# A nanobody against a DUF4031 domain

The starting design was a 122-residue nanobody that sat with all three CDR loops against a DUF4031 domain-containing protein from Pseudomonadota.

Target sequence: MSVYVDSANIPFRNTLMCHMVADSEEELHAMATSLGMERRWHQKPGTHHSHYDIPIAKKAAALRLGAIEVSRRQLALFLRQRRKALSLDAS

Starting nanobody: QVQLQESGGGLVQAGGSLRLSCAASGRTEDLGKVGWFRQAPGKEREFVAAVVIIIGLTYNADSVKGRFTISRDNAKNTVSLQMNSLKPEDTAVYYCAARSATSRGAGYYDYWGQGTQVTVSS

Predicted starting complex, target first:
């Protein structure tokens, strides 16, 4: 419910990847662990763009675990709001 | 910094409907999510429904799917919960809660309303 996967199909080796973000890094890592992703694959830690790239083969498992599929545009809006909110908290 | 005020609670017969509203005021541009929770006497507080503010995505707990609809009114800075086909087990205090876009805890909501009572008689 607090984890989002987008509809990207980004080629990587012999697979396609999509992005996974969450309301918090704690929730992001909990889902990643449940999907068998390694922590070292965490991208951009501590920033508004904190995420994992996940194989789309794992998307179905993420959705069964309560992740919500969003469009690439929706993900971009989500991250833009997070960037703005982090700027306001810093002031 | 954010204040939440619920309204619309009351007494209704089983099978009836109610519409709850949550008005948000203060520094609301930081909110990532607004949701509804409920707590019946002697039970733990449980999730009901939420809306992801910037994208308008909504989702419900399984126990209320098909009966409750959360919606957002951008112009009035309010979030509403339409409750249809009410059952006696829906009787609870309903709380509006809001989560900052930067909240760090899993499932954590930063701001809470005082609650509004919903009573469904059989």
């Amino acid at each position: 419910m607090s984890v989002y996967v987008d509809s990207a199909n980004i080629p990587f080796r012999n697979t396609l990847m999509c992005h996974m973000v969450a309301d918090s890094e704690e929730e992001l890592h909990a889902m990643a662990t449940s999907l068998g992703m390694e922590r070292r694959w965490h991208q951009k830690p501590g920033t508004h763009h904190s995420h994992y790239d996940i194989p789309i083969a794992k998307k179905a498992a993420a959705l069964r675990l309560g992740a919500i599929e969003v469009s690439r545009r929706q993900l971009a809006l989500f991250l833009r709001q997070r960037r703005k909110a982090l700027s306001l908290d810093a002031s | 910094q954010v204040q939440l005020q619920e309204s619309g609670g009351g007494l209704v017969q089983a099978g009836g409907s109610l519409r709850l509203s949550c008005a948000a005021s203060g520094r609301t541009e930081d909110l990532g999510k607004v949701g509804w929770f409920r707590q019946a006497p002697g039970k733990e507080r449980e999730f009901v429904a939420a809306v992801v503010i910037i994208i308008g995505l909504t989702y419900n707990a399984d126990s209320v799917k098909g009966r409750f609809t959360i919606s957002r009114d951008n112009a009035k800075n309010t979030v509403s919960l339409q409750m249809n086909s009410l059952k006696p087990e829906d009787t609870a205090v309903y709380y509006c809660a809001a989560r900052s876009a930067t909240s760090r805890g899993a499932g954590y909501y930063d701001y809470w309303g005082q609650g509004t009572q919903v009573t469904v008689s059989s």

Residues are numbered sequentially along each chain, not by an antibody scheme. All structures and changes in binding described here were computed, not measured.

CDR2 lay across the target's strand residues Tyr4 and Ile68 and reached a helical stretch beginning at Gln74. CDR1 and CDR3 met that stretch farther along, and both also formed salt bridges to a separate acidic patch, which included the target's Asp23 and Glu27. Each step was made on the best design so far, called the reference, and compared with it.

## The acidic patch and the strands

The first step was Arg104Leu in CDR3, where the arginine only grazed the target's Ser24. Binding under this swap was predicted to be impaired, and the reference stayed. Leucine brushed the target's Ser24, Glu25 and Glu26 without packing firmly. A positive charge probably suited this acidic neighbourhood even without a salt bridge.

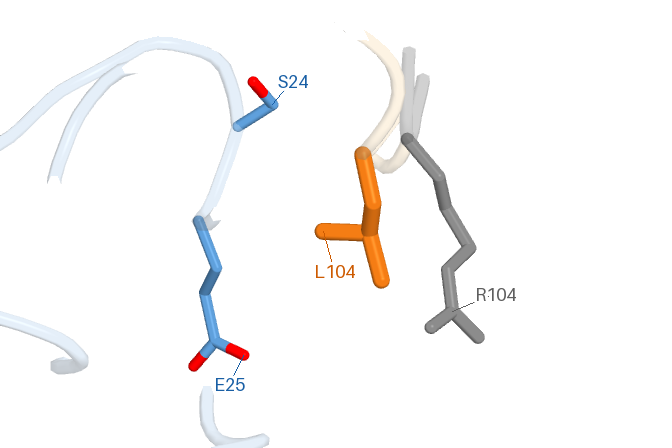
Arg104Leu near the target's Ser24 and Glu25, with the old side chain gray, the new one orange and target residues blue. Dashes in these pictures mark polar contacts in a single prediction; the discussion ignores those that don't recur across predictions.

The next step paired Lys33Gln in CDR1 with Leu57Ile in CDR2. The lysine had hydrogen-bonded to the target's Tyr4 and formed a salt bridge with Asp23, while the leucine had packed against Tyr4 and Ile68. After these swaps, the predicted affinity was lower, and neither was kept. The variant could not be placed reliably on the target. Losing the salt bridge was a plausible cause, but the effects of the swaps could not be separated.

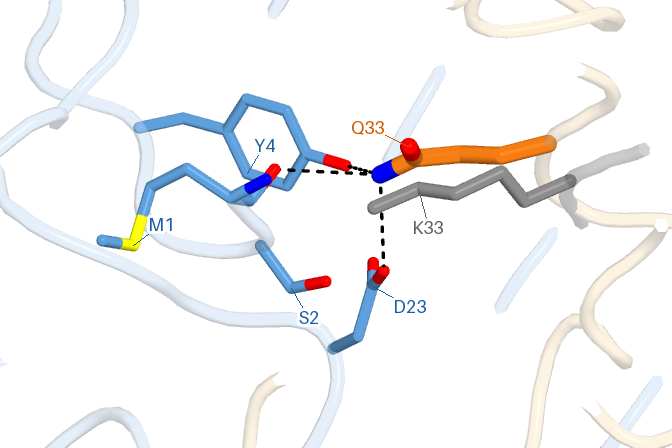
Lys33Gln with the target's Met1, Ser2, Tyr4 and Asp23.

Leu57Met then changed only the leucine resting on the target's Tyr4 and Ile68. Predicted affinity was roughly maintained, so the reference stood. Methionine kept Ile68 and exchanged Tyr4 for Val70, suggesting that this hydrophobic surface could be covered in more than one way.

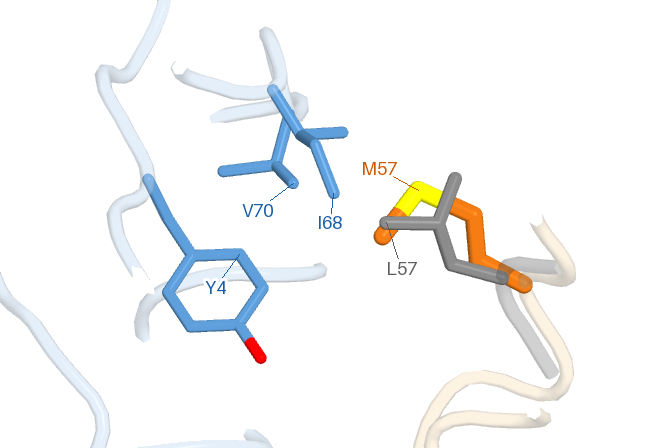
Leu57Met with the target's Tyr4, Ile68 and Val70.

Tyr59Ile replaced a CDR2 tyrosine that packed against the target's Met1 and Ile68 and hydrogen-bonded to the Met1 backbone. Modelled binding was about preserved, and the swap was not adopted. Isoleucine touched only Ile68, while the binder's Lys33 switched a hydrogen bond from the target's Tyr4 to Ser2. The tyrosine's hold on Met1 appeared dispensable, perhaps because chain ends are often mobile.

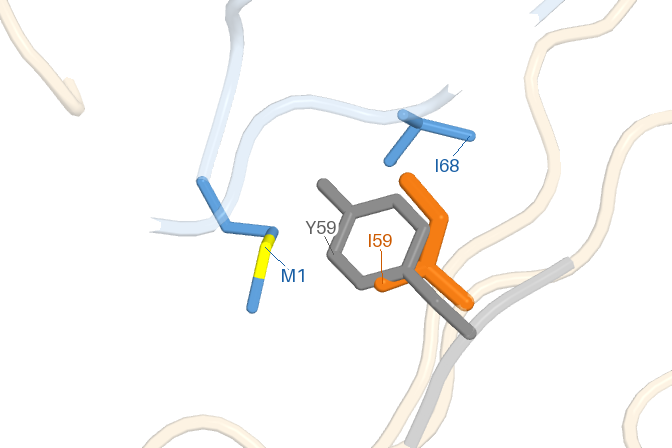
Tyr59Ile with the target's Met1 and Ile68.

## CDR2 against the helix

Ile54Leu altered a side chain that lay against the target's Leu77 and Gln81. After the swap, the computed affinity was lower, and isoleucine stayed. Leucine reached only Gln81, and the binder's Lys33 gained a hydrogen bond to the target's Ser2. The same bulk, branched differently, may have fitted less comfortably beside the helix, though the contacts did not settle the cause.

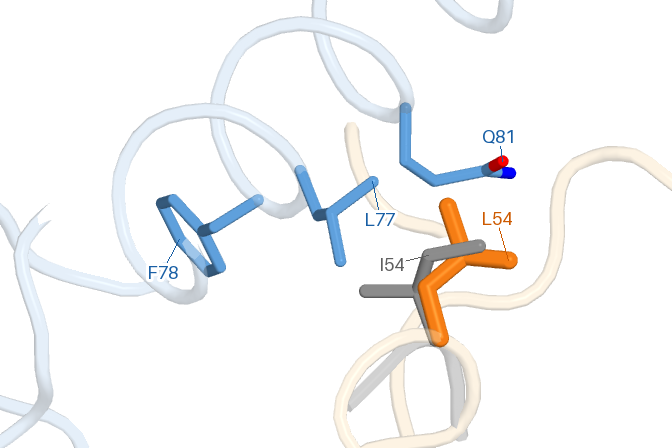
Ile54Leu with the target's Leu77, Phe78 and Gln81.

Next door, Ile55Asn replaced the isoleucine packed against the target's Gln74 and Leu77. Predicted affinity decreased sharply relative to the reference, which was retained. No dependable bound arrangement emerged. Asparagine is similar in size but polar, so the likely problem was an amide, costly to strip of water, where a hydrophobic side chain had covered the helix.

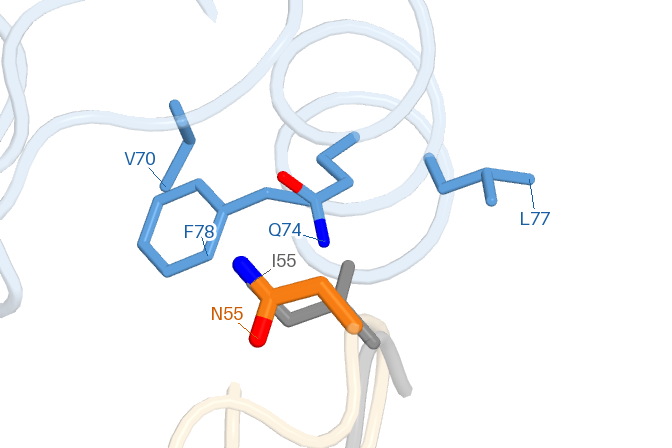
Ile55Asn laid onto the earlier design's pose, with the target's Val70, Gln74, Leu77 and Phe78.

## The loop edges and the helical face

Glu29Leu in CDR1 came together with Gly105Leu in CDR3. The glutamate had only skimmed the target's Gln81, and the glycine its Ser24 and Glu27. Binding under these swaps was predicted to be improved, and the variant became the reference. Leu29 still only brushed Gln81, while Leu105 added a light touch on the target's Glu26. These contacts explained little. Removing a negative charge or stiffening CDR3 might have helped, but neither swap could be credited individually.

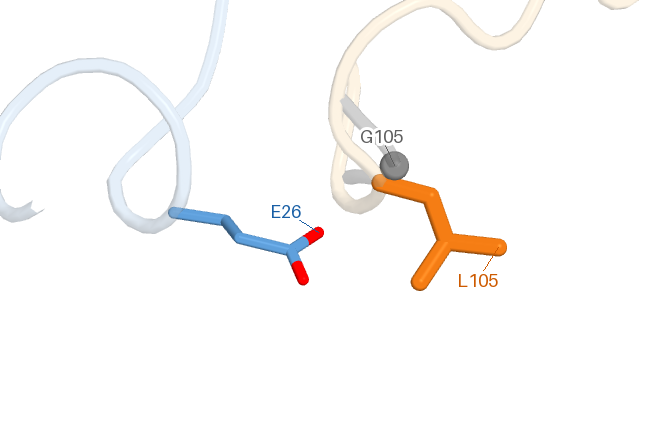
Gly105Leu beside the target's Glu26.

Asp30Arg changed a CDR1 aspartate that rested on the target's Ala85, close to the like charge of Asp89. After the swap, the predicted affinity was higher, and Arg30 entered the reference. It formed a salt bridge with Asp89, although the binder's Leu31 lost its backbone hydrogen bond to the target's Gln81 and Ala101 lost its packing there. Relief of the repulsion between the aspartates was a likely source of the gain.

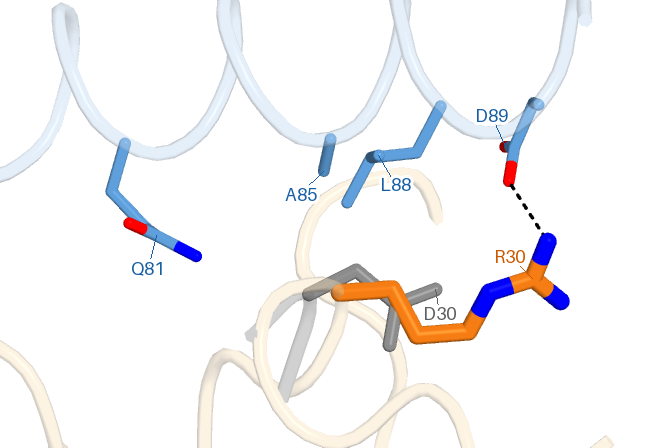
Asp30Arg with the target's Gln81, Ala85, Leu88 and Asp89.

The following step combined Arg30His with Ser103Glu. The arginine had paired with the target's Asp89, and the CDR3 serine had grazed Asp23 and Ser24. Computed affinity was approximately maintained, leaving the reference unchanged. His30 packed against the target's Leu88, and Glu103 just reached Asp23. The binder's Leu31 and Ala101 regained the target's Gln81, while Leu29 lost a backbone hydrogen bond to it. The binder's Lys33 also lost a bond to the Met1 backbone, and Arg99 traded packing on Asp23 for a bond to its backbone. These changes may have offset one another.

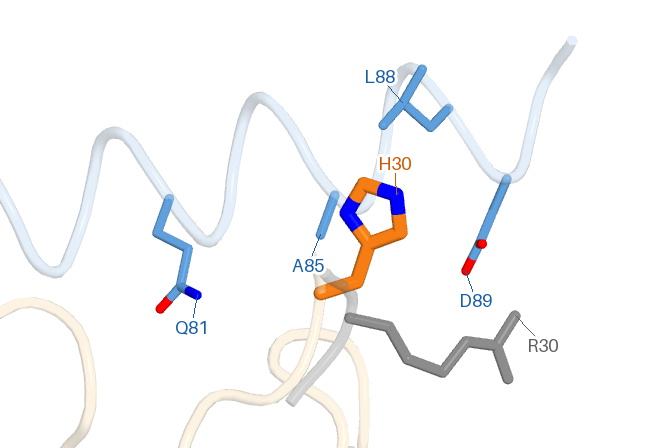
Arg30His with the target's Gln81, Ala85, Leu88 and Asp89.

Ile54Ser returned to the CDR2 isoleucine lying on the target's Leu77 and Gln81. Modelled binding was improved, and this design became the reference. Serine touched only Gln81, but the binder's Leu31 recovered its backbone hydrogen bond to that residue and Ala101 packed on it again. Leucine had also given up Leu77, with the opposite result, so that contact could not explain both outcomes. A small side chain probably let the neighbouring loops settle against the helix.

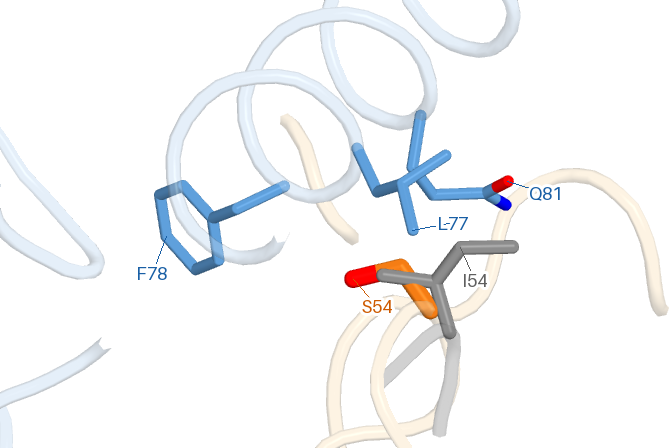
Ile54Ser with the target's Leu77, Phe78 and Gln81.

Arg30Leu removed the binder's salt bridge to the target's Asp89. After the swap, the expected affinity was about the same, and arginine stayed. Leucine packed against the target's Ala85 and Leu88, while the binder's Tyr59 lost contact with Ile68. Together with the histidine variant, this suggested that avoiding a negative charge here mattered more than making a salt bridge.

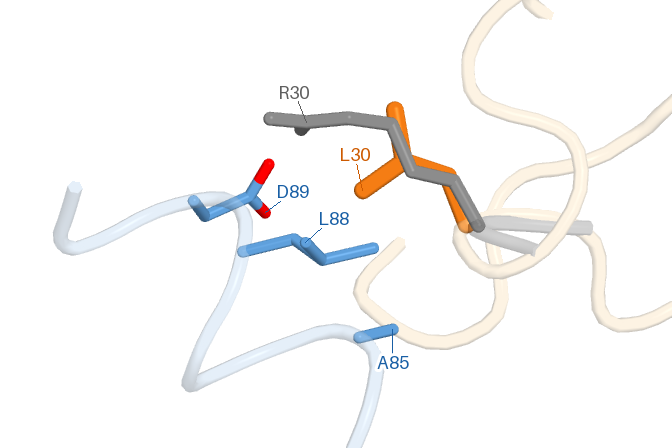
Arg30Leu with the target's Ala85, Leu88 and Asp89.

Leu105Ile changed the CDR3 leucine that lightly touched the target's Ser24, Glu26 and Glu27. Predicted affinity was essentially maintained, and the reference was kept. Isoleucine brushed only Ser24 and Glu26. So loose a contact apparently did not discriminate between the isomers.

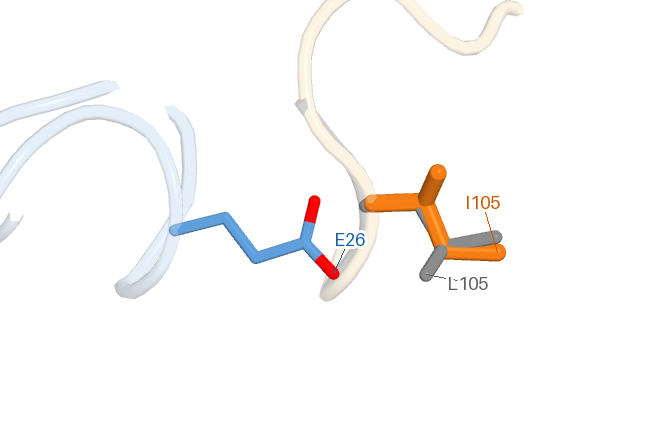
Leu105Ile beside the target's Glu26.

## Around the target's Asp23 and Glu26

Lys33Thr and Arg99Asn were made together. The lysine had bonded to the target's Met1 backbone, Tyr4 and Asp23, while the CDR3 arginine had packed on Asp23 and formed salt bridges with it and Glu27. Binding was predicted to be severely impaired, and both swaps were discarded. The model found no convincing placement for the variant. Short, neutral side chains probably left the acidic patch without partners, though each swap's share was unknown.

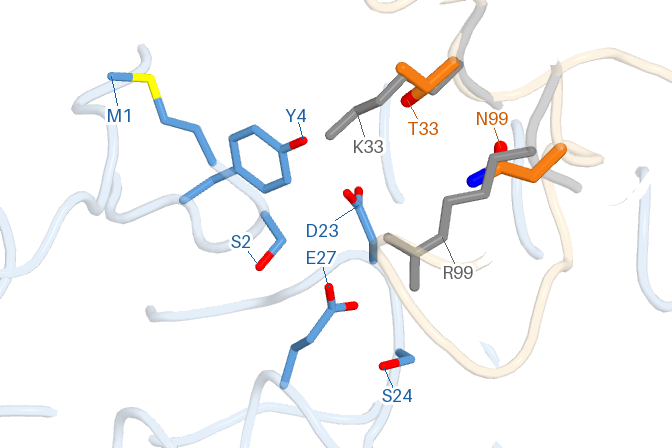
Lys33Thr and Arg99Asn laid onto the earlier design's pose, with the target's Met1, Ser2, Tyr4, Asp23, Ser24 and Glu27.

Leu105Pro again replaced the leucine skimming the target's Ser24, Glu26 and Glu27. After the swap, the computed affinity was lower, and leucine remained. Proline grazed the same residues as isoleucine had, and the binder's Ala106 gained packing on Glu26, so the contacts did not account for the drop. Proline's ring may have forced an unsuitable backbone shape on CDR3.

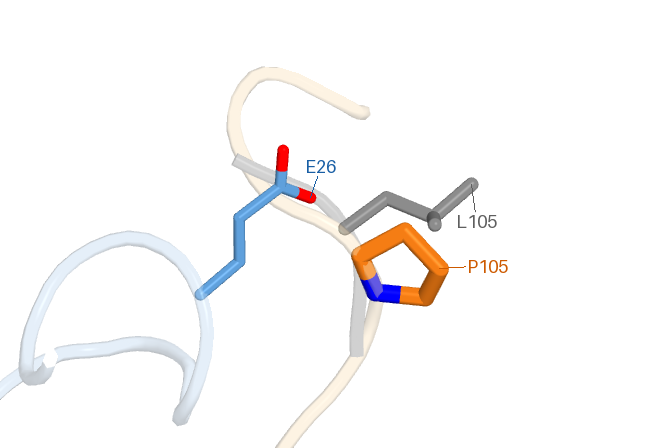
Leu105Pro beside the target's Glu26.

Lys33Phe changed only the lysine linking the target's Met1, Tyr4 and Asp23. Predicted affinity decreased steeply, and the reference held. The variant's position on the target was uncertain. An aromatic ring could supply neither the lysine's charge nor its hydrogen bonds, and may have crowded the site. Every variant lacking this lysine had fared worse, and this one tied the loss to position 33 alone.

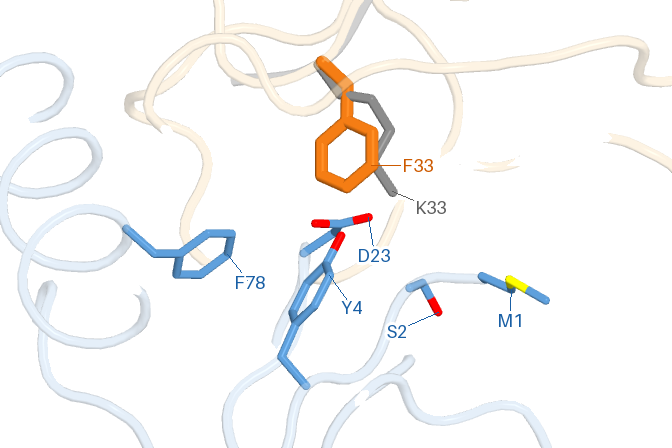
Lys33Phe laid onto the earlier design's pose, with the target's Met1, Ser2, Tyr4, Asp23 and Phe78.

## The surface around the target's Leu77 and Gln81

Ile55Asn was tried on the updated reference, where the isoleucine still rested on the target's Gln74 and Leu77. Modelled binding was again greatly impaired, and the swap was dropped. As before, no reliable complex resulted. The changes elsewhere, including the adjacent Ser54, apparently had not removed the need for hydrophobic packing here.

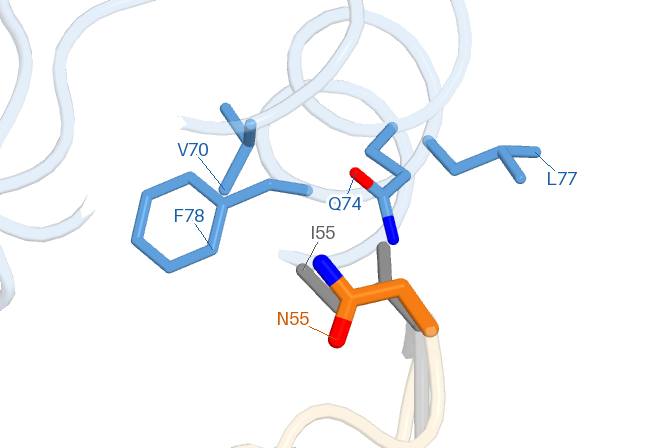
Ile55Asn laid onto the earlier design's pose, with the target's Val70, Gln74, Leu77 and Phe78.

Leu31Ile was combined with Ser54Phe. The leucine's backbone had hydrogen-bonded to the target's Gln81, and the serine had packed against the same residue. After these swaps, the predicted affinity was lower, and neither was carried forward. Phe54 still touched Gln81, but Ile31 made no lasting target contact, and the binder's Leu29 and Ala101 also lost their hold on Gln81. Crowding at position 54 would fit the earlier steps, although branching close to the backbone at position 31 could also have disturbed CDR1.

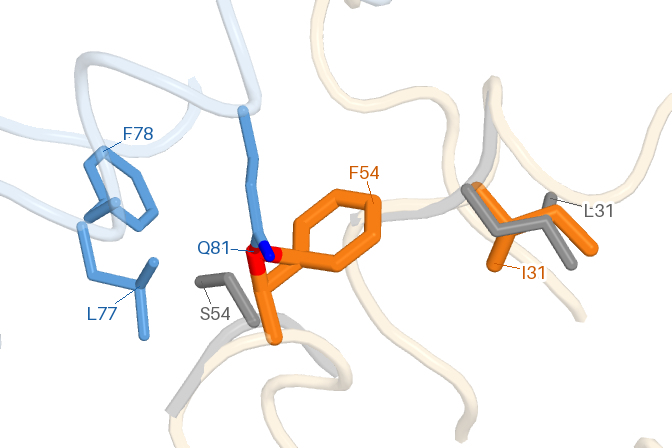
Ser54Phe and Leu31Ile with the target's Leu77, Phe78 and Gln81.

## The interface as a whole

The best design carried Glu29Leu, Asp30Arg, Ile54Ser and Gly105Leu. Its predicted binding was far better than that of the start, and its interface was modelled with confidence.

Best design: QVQLQESGGGLVQAGGSLRLSCAASGRTLRLGKVGWFRQAPGKEREFVAAVVISIGLTYNADSVKGRFTISRDNAKNTVSLQMNSLKPEDTAVYYCAARSATSRLAGYYDYWGQGTQVTVSS

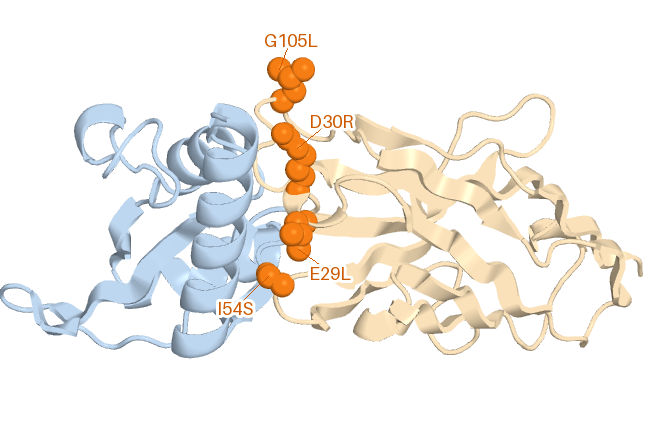
The final complex, with the target pale blue, the binder pale orange and the side chains that differ from the start as orange spheres.

The predictions favored a binder that met the target's acidic patch with long, positive side chains: Lys33 at Asp23 and, on less direct evidence, Arg99 at Asp23 and Glu27. Arg104 nearby was also preferred to leucine. Along the helix, they favored hydrophobic Ile55 against the target's Gln74 and Leu77, and a small residue at binder position 54. That arrangement went with backbone hydrogen bonds from the binder's Leu29 and Leu31 to the target's Gln81.

There was more freedom elsewhere in the binder. Position 30 accepted arginine or leucine, position 57 leucine or methionine, position 59 tyrosine or isoleucine, and position 105 leucine or isoleucine. The predictions argued against a negative charge at 30 facing the target's Asp89, an uncharged residue at 33, bulk at 54, a polar amide at 55 and proline at 105.